A tryptophan on one of the target's helices was the landmark of this site, which ran from there across a few strands to loops bearing charged side chains. The target was a SinR family protein from a Rubrobacteraceae bacterium, possibly just one domain of it, and the binder was a helical minibinder of 91 residues. Nothing here was measured: the structures were predicted, and every binding outcome was inferred from them.

The target sequence: MPAYIVEYGLRDPDKNHPRLATAIKEKYRYWRILEFTWIIEASESAPQIYDYLETKIDQNDKLFVCRLAGDAALTESFSDEGTAWLERIL

The starting binder: SKEEEIAEGFYEIARMSQEIYERAESEEIKTAMIILIVQGLMLAESDSPKMAKRKLKDMLKLLDAAIEMSPEHKEALEKIKEKVLEVVKLS

Co-folded model of the target and the binder:
Amino acid sequence: MPAYIVEYGLRDPDKNHPRLATAIKEKYRYWRILEFTWIIEASESAPQIYDYLETKIDQNDKLFVCRLAGDAALTESFSDEGTAWLERIL
Amino acid sequence: SKEEEIAEGFYEIARMSQEIYERAESEEIKTAMIILIVQGLMLAESDSPKMAKRKLKDMLKLLDAAIEMSPEHKEALEKIKEKVLEVVKLS
Repeated sequence: MPAYIVEYGLRDPDKNHPRLATAIKEKYRYWRILEFTWIIEASESAPQIYDYLETKIDQNDKLFVCRLAGDAALTESFSDEGTAWLERIL
Repeated sequence: SKEEEIAEGFYEIARMSQEIYERAESEEIKTAMIILIVQGLMLAESDSPKMAKRKLKDMLKLLDAAIEMSPEHKEALEKIKEKVLEVVKLS
């Protein structure tokens, strides 16, 4: 089963408490390796995981989902330069 | 401005992490570098001081783990850690 990095940045981490974390815990086998970084196992693709988890964050929050040794999906709230950089290296 | 200096610091951290990512053969180190790059970009583009402070803790923990795992890249990783600490002083 594929493994994914899930990294996120919340504009207000105190207000958007466990909503995203709860969604990850309820749906996936997970390892929370850092406060805002998880490794998960999922049969879905990175875009499908992203689409689900994005419903759990606010519009100004940032979400990154990347298959280990593979494909990535990222939030549109990154700057154009940041998006281009990540697309170039991944 | 101070905000621009901080943002440029995080872009530099991402650039340094990309250099290691490109040379590393270990999947664990490559994964750690991807995470650092993304953390750097998120911090550089953040308008949340609370989030930045907490994400900096994540970044330092990851760097310490990567340094312990990789004698081969230790010197380069320590330079990244020095840069993170420099940016923390600006914050």

The binder's first helix lay against that tryptophan, W85, its second crossed the target's strands, and its third followed the target's L34, E35 and F36. All mutations were in the binder.

We began with I34V/L41I/D47N. I34 had touched the target's I5, F64 and L90, L41 its F78, W85 and L86, and D47 had formed a salt bridge with its R11. Computed binding went down. I41 kept its partners, but the shorter V34 lost F64 and the neutral N47 lost R11, either of which could explain the drop.

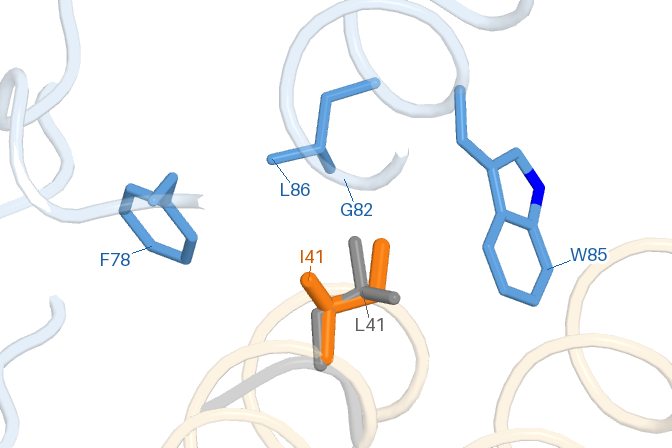
L41I beside the target's F78, W85 and L86, with the old side chain gray, the new one orange and target residues blue. Each close-up shows one of several predicted models, with close polar atoms joined by dashes; the discussion ignores those that don't recur across predictions.

In I35N/M51L/L62I, the old residues had rested on the target's I5 and T37 (I35), its G9, L10, P13 and F36 (M51), and its L34 (L62). The variant was computed to be unfavorable. N35 traded T37 for a hydrogen bond to the target's E7, and L51 lost L10 and P13, perhaps lacking methionine's reach.

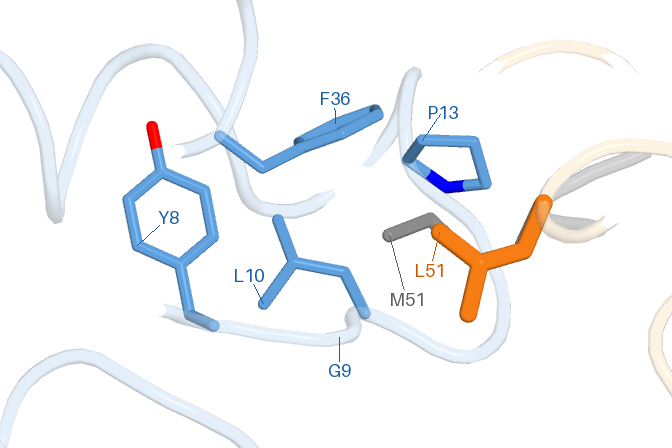
M51L with the target's G9, L10, P13 and F36.

Next came I34K/S48E/R54K. I34 sat in the hydrophobic patch around the target's F64, S48 hydrogen-bonded to the backbone of its R11, and R54 paired with its D14 and E35. Computed binding fell sharply, leaving no reliable model of the complex. A charge forced among hydrophobic side chains was one plausible cause.

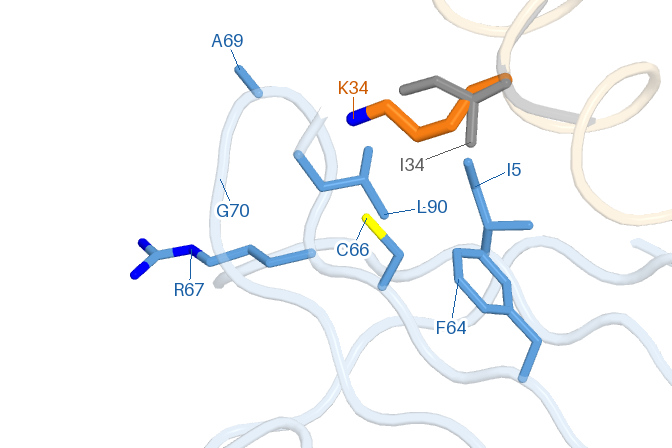
I34K laid onto the earlier pose, near the target's I5, F64 and L90.

E22D/M33Q/A52I changed residues with no lasting hold on the target. It was predicted to stabilize the complex and became the best design so far. The new side chains made no steady contact either, though the binder's Q39, M42 and K55 gained the target's E7, L63 and F36, respectively. Any benefit was probably indirect.

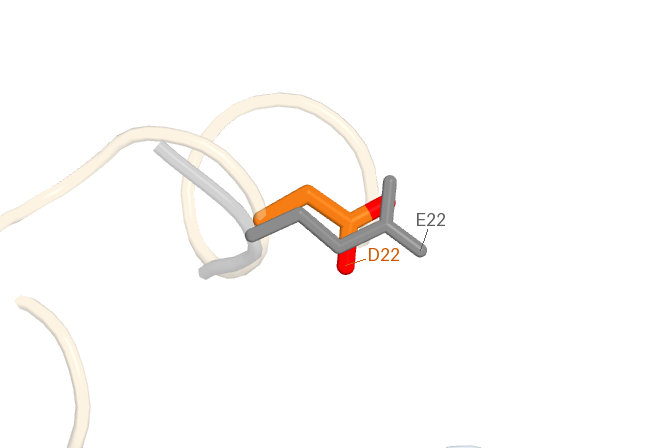
E22D, with no target residue close enough to draw.

On that background came I35V/I37V/D47N, at residues touching the target's I5 and T37, its I89, and its R11, respectively. Computed binding declined. Both valines kept their partners, while N47 again lost R11, hinting that the salt bridge had been useful.

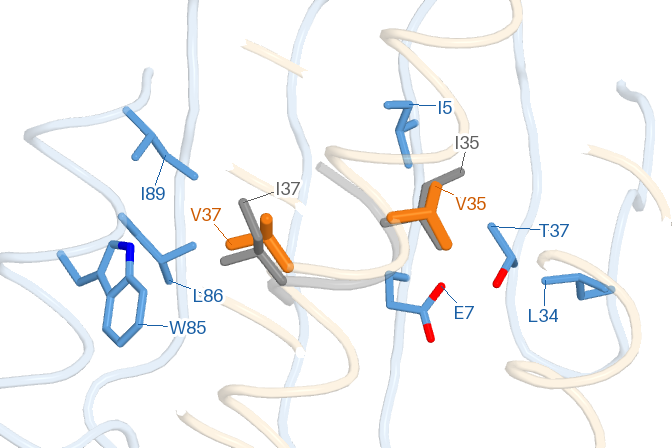
I35V and I37V with the target's I5, T37 and I89.

Q18I/E45R/D58E replaced Q18, which hydrogen-bonded to the target's W85, E45, which grazed its K62 and S79, and D58, which hydrogen-bonded to the backbone of its E35 and F36. This was computed to be strongly unfavorable. E58 kept those backbone bonds, but I18 lost W85, and R45 brought a positive charge toward K62, where it may have been repelled.

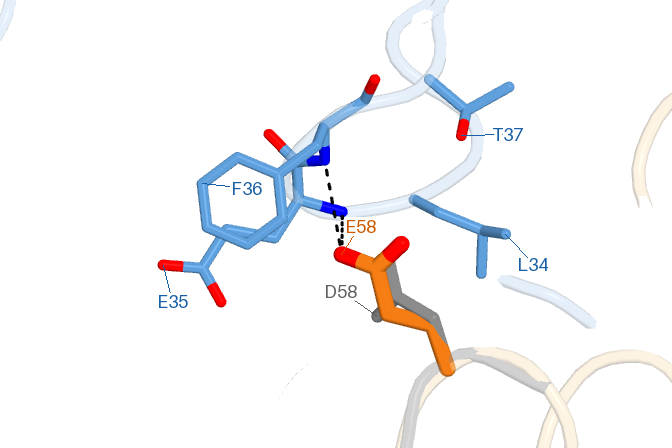
D58E by the target's L34, E35 and F36, with the old binder laid onto the new pose.

V38Y/M42K/D58L altered D58 along with V38, which lay against the target's E7 and F64, and M42, which reached its E7, Y8, K62, L63 and F78. The prediction was severe destabilization, with no trustworthy binding mode. Tyrosine may have been too bulky, lysine poorly suited beside K62, and leucine's side chain could not make hydrogen bonds.

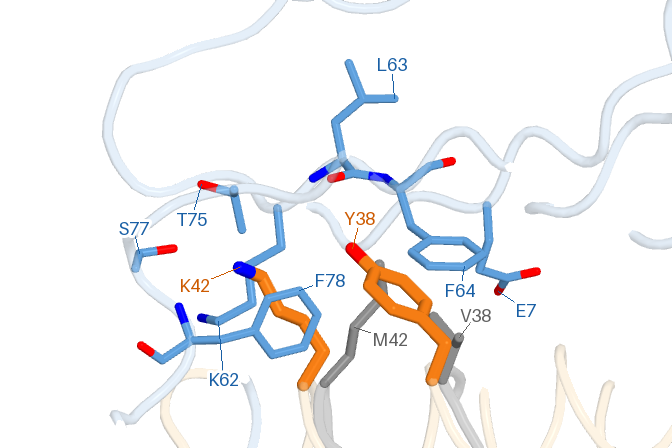
V38Y and M42K laid onto the earlier pose, near the target's E7, K62, F64 and F78.

In Y21I/M42D/K50I, M42 changed along with Y21, which brushed the target's I89, and K50, which touched its P13 and paired with its D14. Computed binding went down. I21 lost I89 and I50 lost D14. D42 gained a salt bridge to K62 but gave up methionine's other partners, seemingly a poor trade.

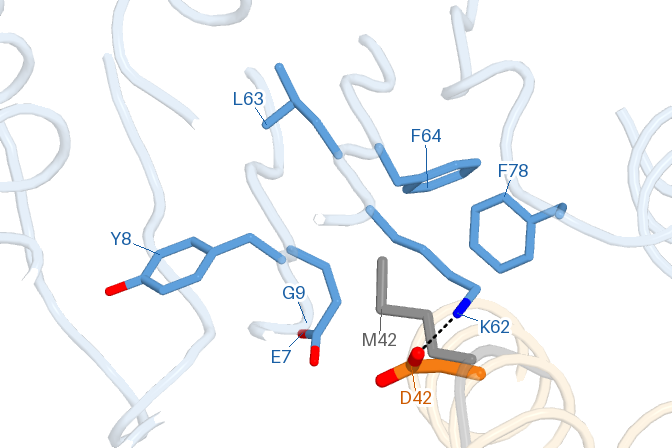
M42D among the target's E7, Y8, K62 and F78.

T31I/M42E/D47Y replaced T31, which touched the target's I5 and L68, along with the wide-reaching M42 and the salt-bridging D47. Computed binding dropped steeply. I31 lost I5, and Y47 found no steady partner. E42 hydrogen-bonded to the backbone of the target's G9 but sat near its E7, where like charges probably repelled.

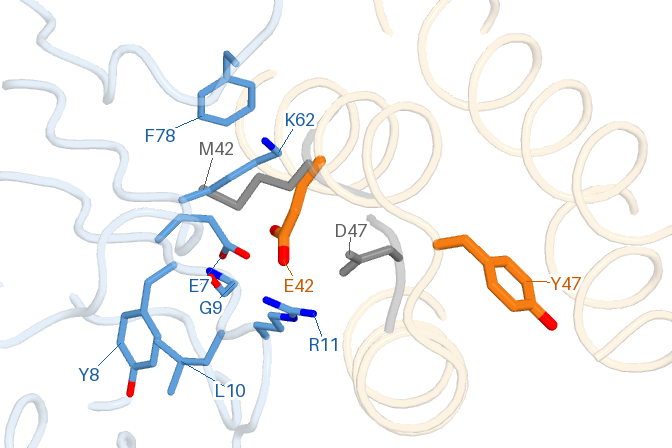
M42E and D47Y near the target's E7, G9, R11 and K62.

Then came I37H/D47W/K61E, where I37 had touched the target's I89, D47 its R11 and K61 its L34. This was computed to be favorable and became the best design so far. H37 hydrogen-bonded to the backbone of the target's G82 and met its W85 and L86, while E61 only skimmed L34. W47 spread over the target's G9, L10, R11 and K62. Its broad ring may have repaid the lost salt bridge as asparagine and tyrosine had not, though no variant isolated it.

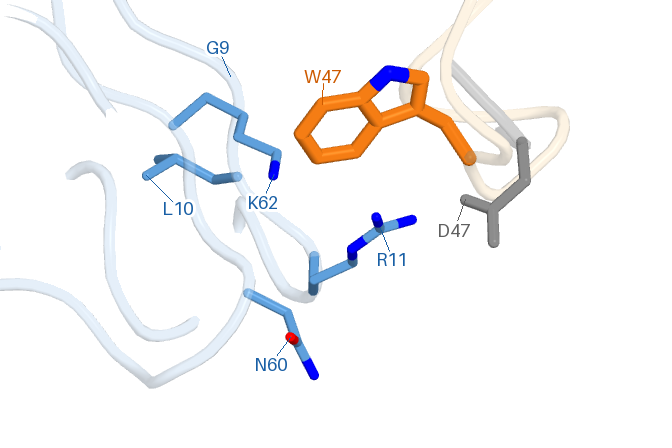
D47W with the target's G9, L10, R11 and K62.

With those mutations retained, K50E/P71E/I80V changed K50, the partner of the target's D14, and two residues away from the interface. Computed binding went up, making this the best design so far. None of the new side chains held the target steadily, and the binder's R54 also let go of D14. The contacts did not explain the gain, but pairing with D14 appeared dispensable.

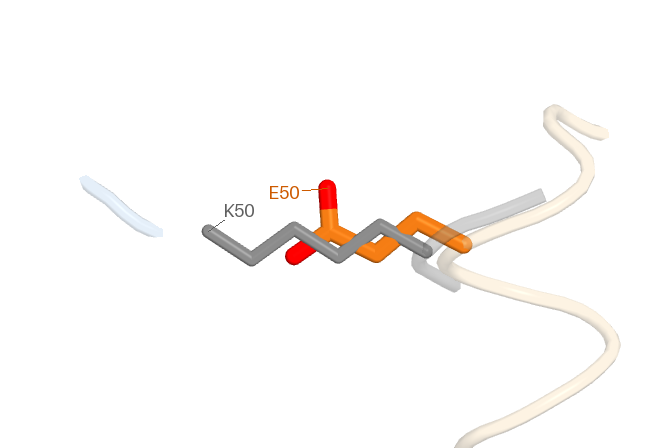
K50E, with the old binder laid onto the new pose and no target residue close enough to draw.

From there, E27K/V38N/E45K replaced E27, resting on the target's L74, V38, on its E7 and F64, and E45, by now salt-bridged to its R11 and K62. The variant was predicted to destabilize the complex greatly. K27 only grazed L74, N38 kept just F64, and K45 lost both bridges. As with arginine earlier, a positive charge seemed ill suited to this basic spot.

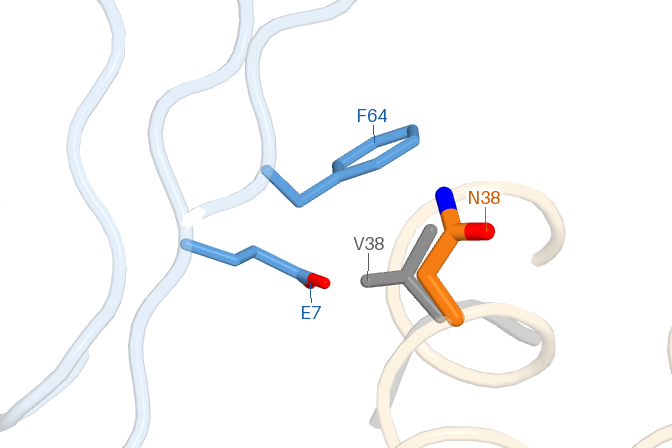
V38N beside the target's E7 and F64.

In Q39A/M42I/W47D, Q39 had touched the target's E7, M42 its E7, Y8 and K62, and W47 its G9 to R11 stretch and K62. The result was computed to be unfavorable. A39 hardly reached E7, and I42 exchanged E7 for the target's F78. D47 restored the R11 salt bridge but lost the rest, consistent with tryptophan's wider coverage being worth more.

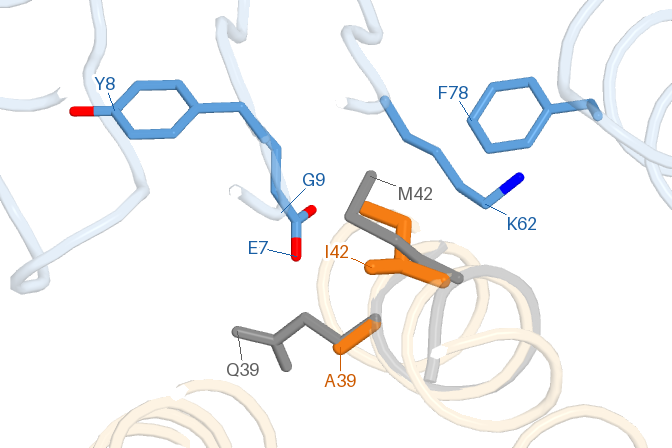
M42I and Q39A near the target's E7, Y8, K62 and F78, with the old binder laid onto the new pose.

M42I/E45Y/E61L changed M42 again, along with E45, bridged to the target's R11 and K62, and E61, which brushed its L34 and I89. Computed binding plunged, and the binder could not be placed reliably. Since I42 had allowed a pose before, losing the acid at 45 was a reasonable suspect.

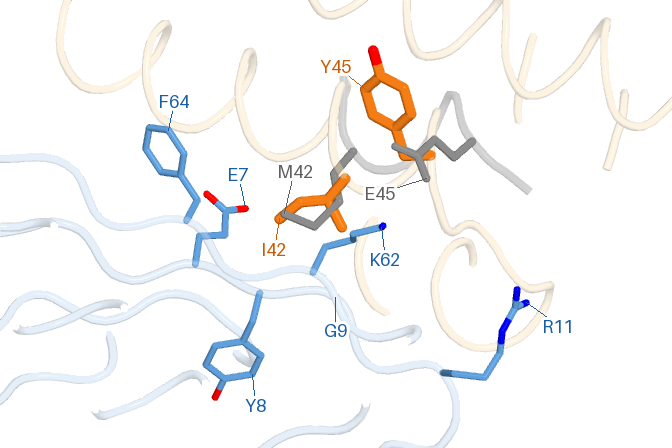
M42I and E45Y near the target's E7, R11 and K62.

For V38I/M51I/R54F, the old contacts were the target's E7 and F64 (V38), its L10, P13 and F36 (M51), and its E35 and F36 (R54). This was computed to be highly unfavorable, with no dependable pose. Even isoleucine may have crowded position 38, though the variant also removed a flexible methionine and the charge that paired with E35.

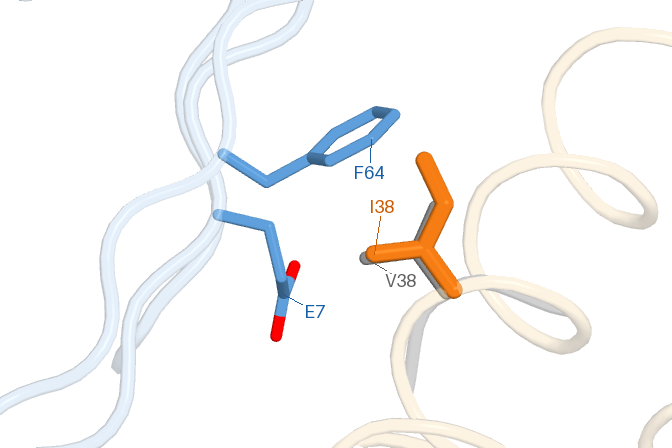
V38I laid onto the earlier pose, beside the target's E7 and F64.

I35L/D58L/L62F replaced I35, on the target's I5 and T37, D58, bonded to the backbone of its E35 and F36, and L62, on its L34. Computed binding went far down, and no credible complex emerged. Both variants carrying L58 ended this way, suggesting that the backbone hydrogen bonds mattered despite the acids nearby.

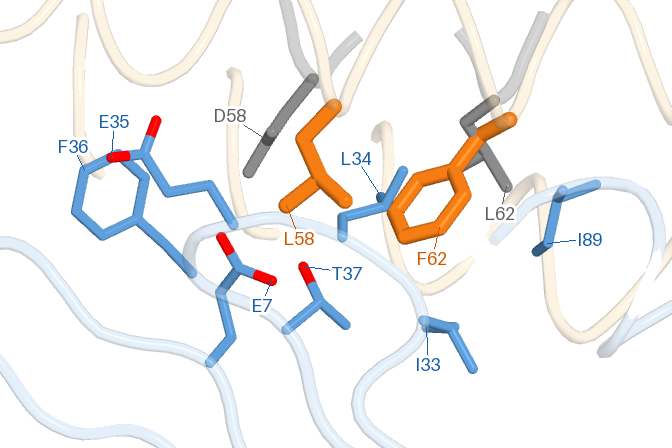
D58L and L62F laid onto the earlier pose, near the target's L34, E35 and F36.

The best design overall therefore combined E22D/M33Q/A52I, I37H/D47W/K61E and K50E/P71E/I80V, and its computed binding was far above that of the start.

The final binder: SKEEEIAEGFYEIARMSQEIYDRAESEEIKTAQIILHVQGLMLAESWSPEMIKRKLKDMLELLDAAIEMSEEHKEALEKVKEKVLEVVKLS

Its interface was predicted with confidence, but contacts with the target's helix had changed. W85 now lay against the binder's E28, A32 and M69, while the first helix and H37 made no steady contact.

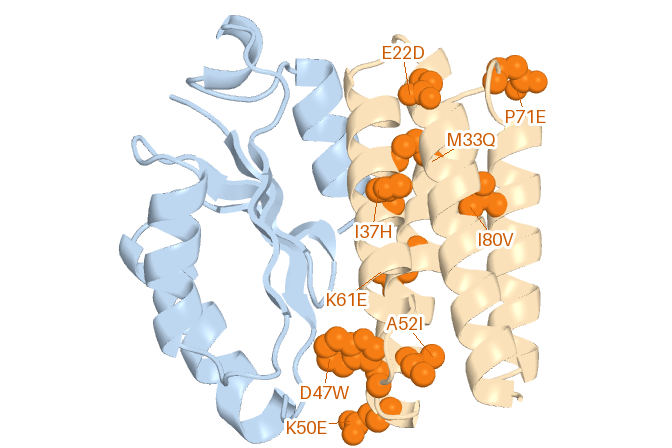
The final complex, with the target pale blue, the binder pale orange and side chains that differ from the start as orange spheres.

So what did this target want? Mutations always came in groups, so each preference remained an inference. Over the target's strands, the predictions favored hydrophobic side chains of the right shape: I34 and I35 against its I5, a small V38 against its E7 and F64, and a flexible M42 reaching its E7, Y8 and K62. Around the target's R11 and K62, they favored an acidic E45 and a broad W47. Along the third helix, they favored M51 against the target's P13 and F36, positive R54 and K55 pairing with its E35 and E7, a short D58 bonding to its backbone, and L62 against its L34.

They argued against charges at binder positions 34 and 42, bulkier or polar residues at 38, positive charge at 45, and leucine at 58. The target's W85 stayed covered by changing partners, so the predictions most consistently favored preserving the fit over the strands and their neighboring loops.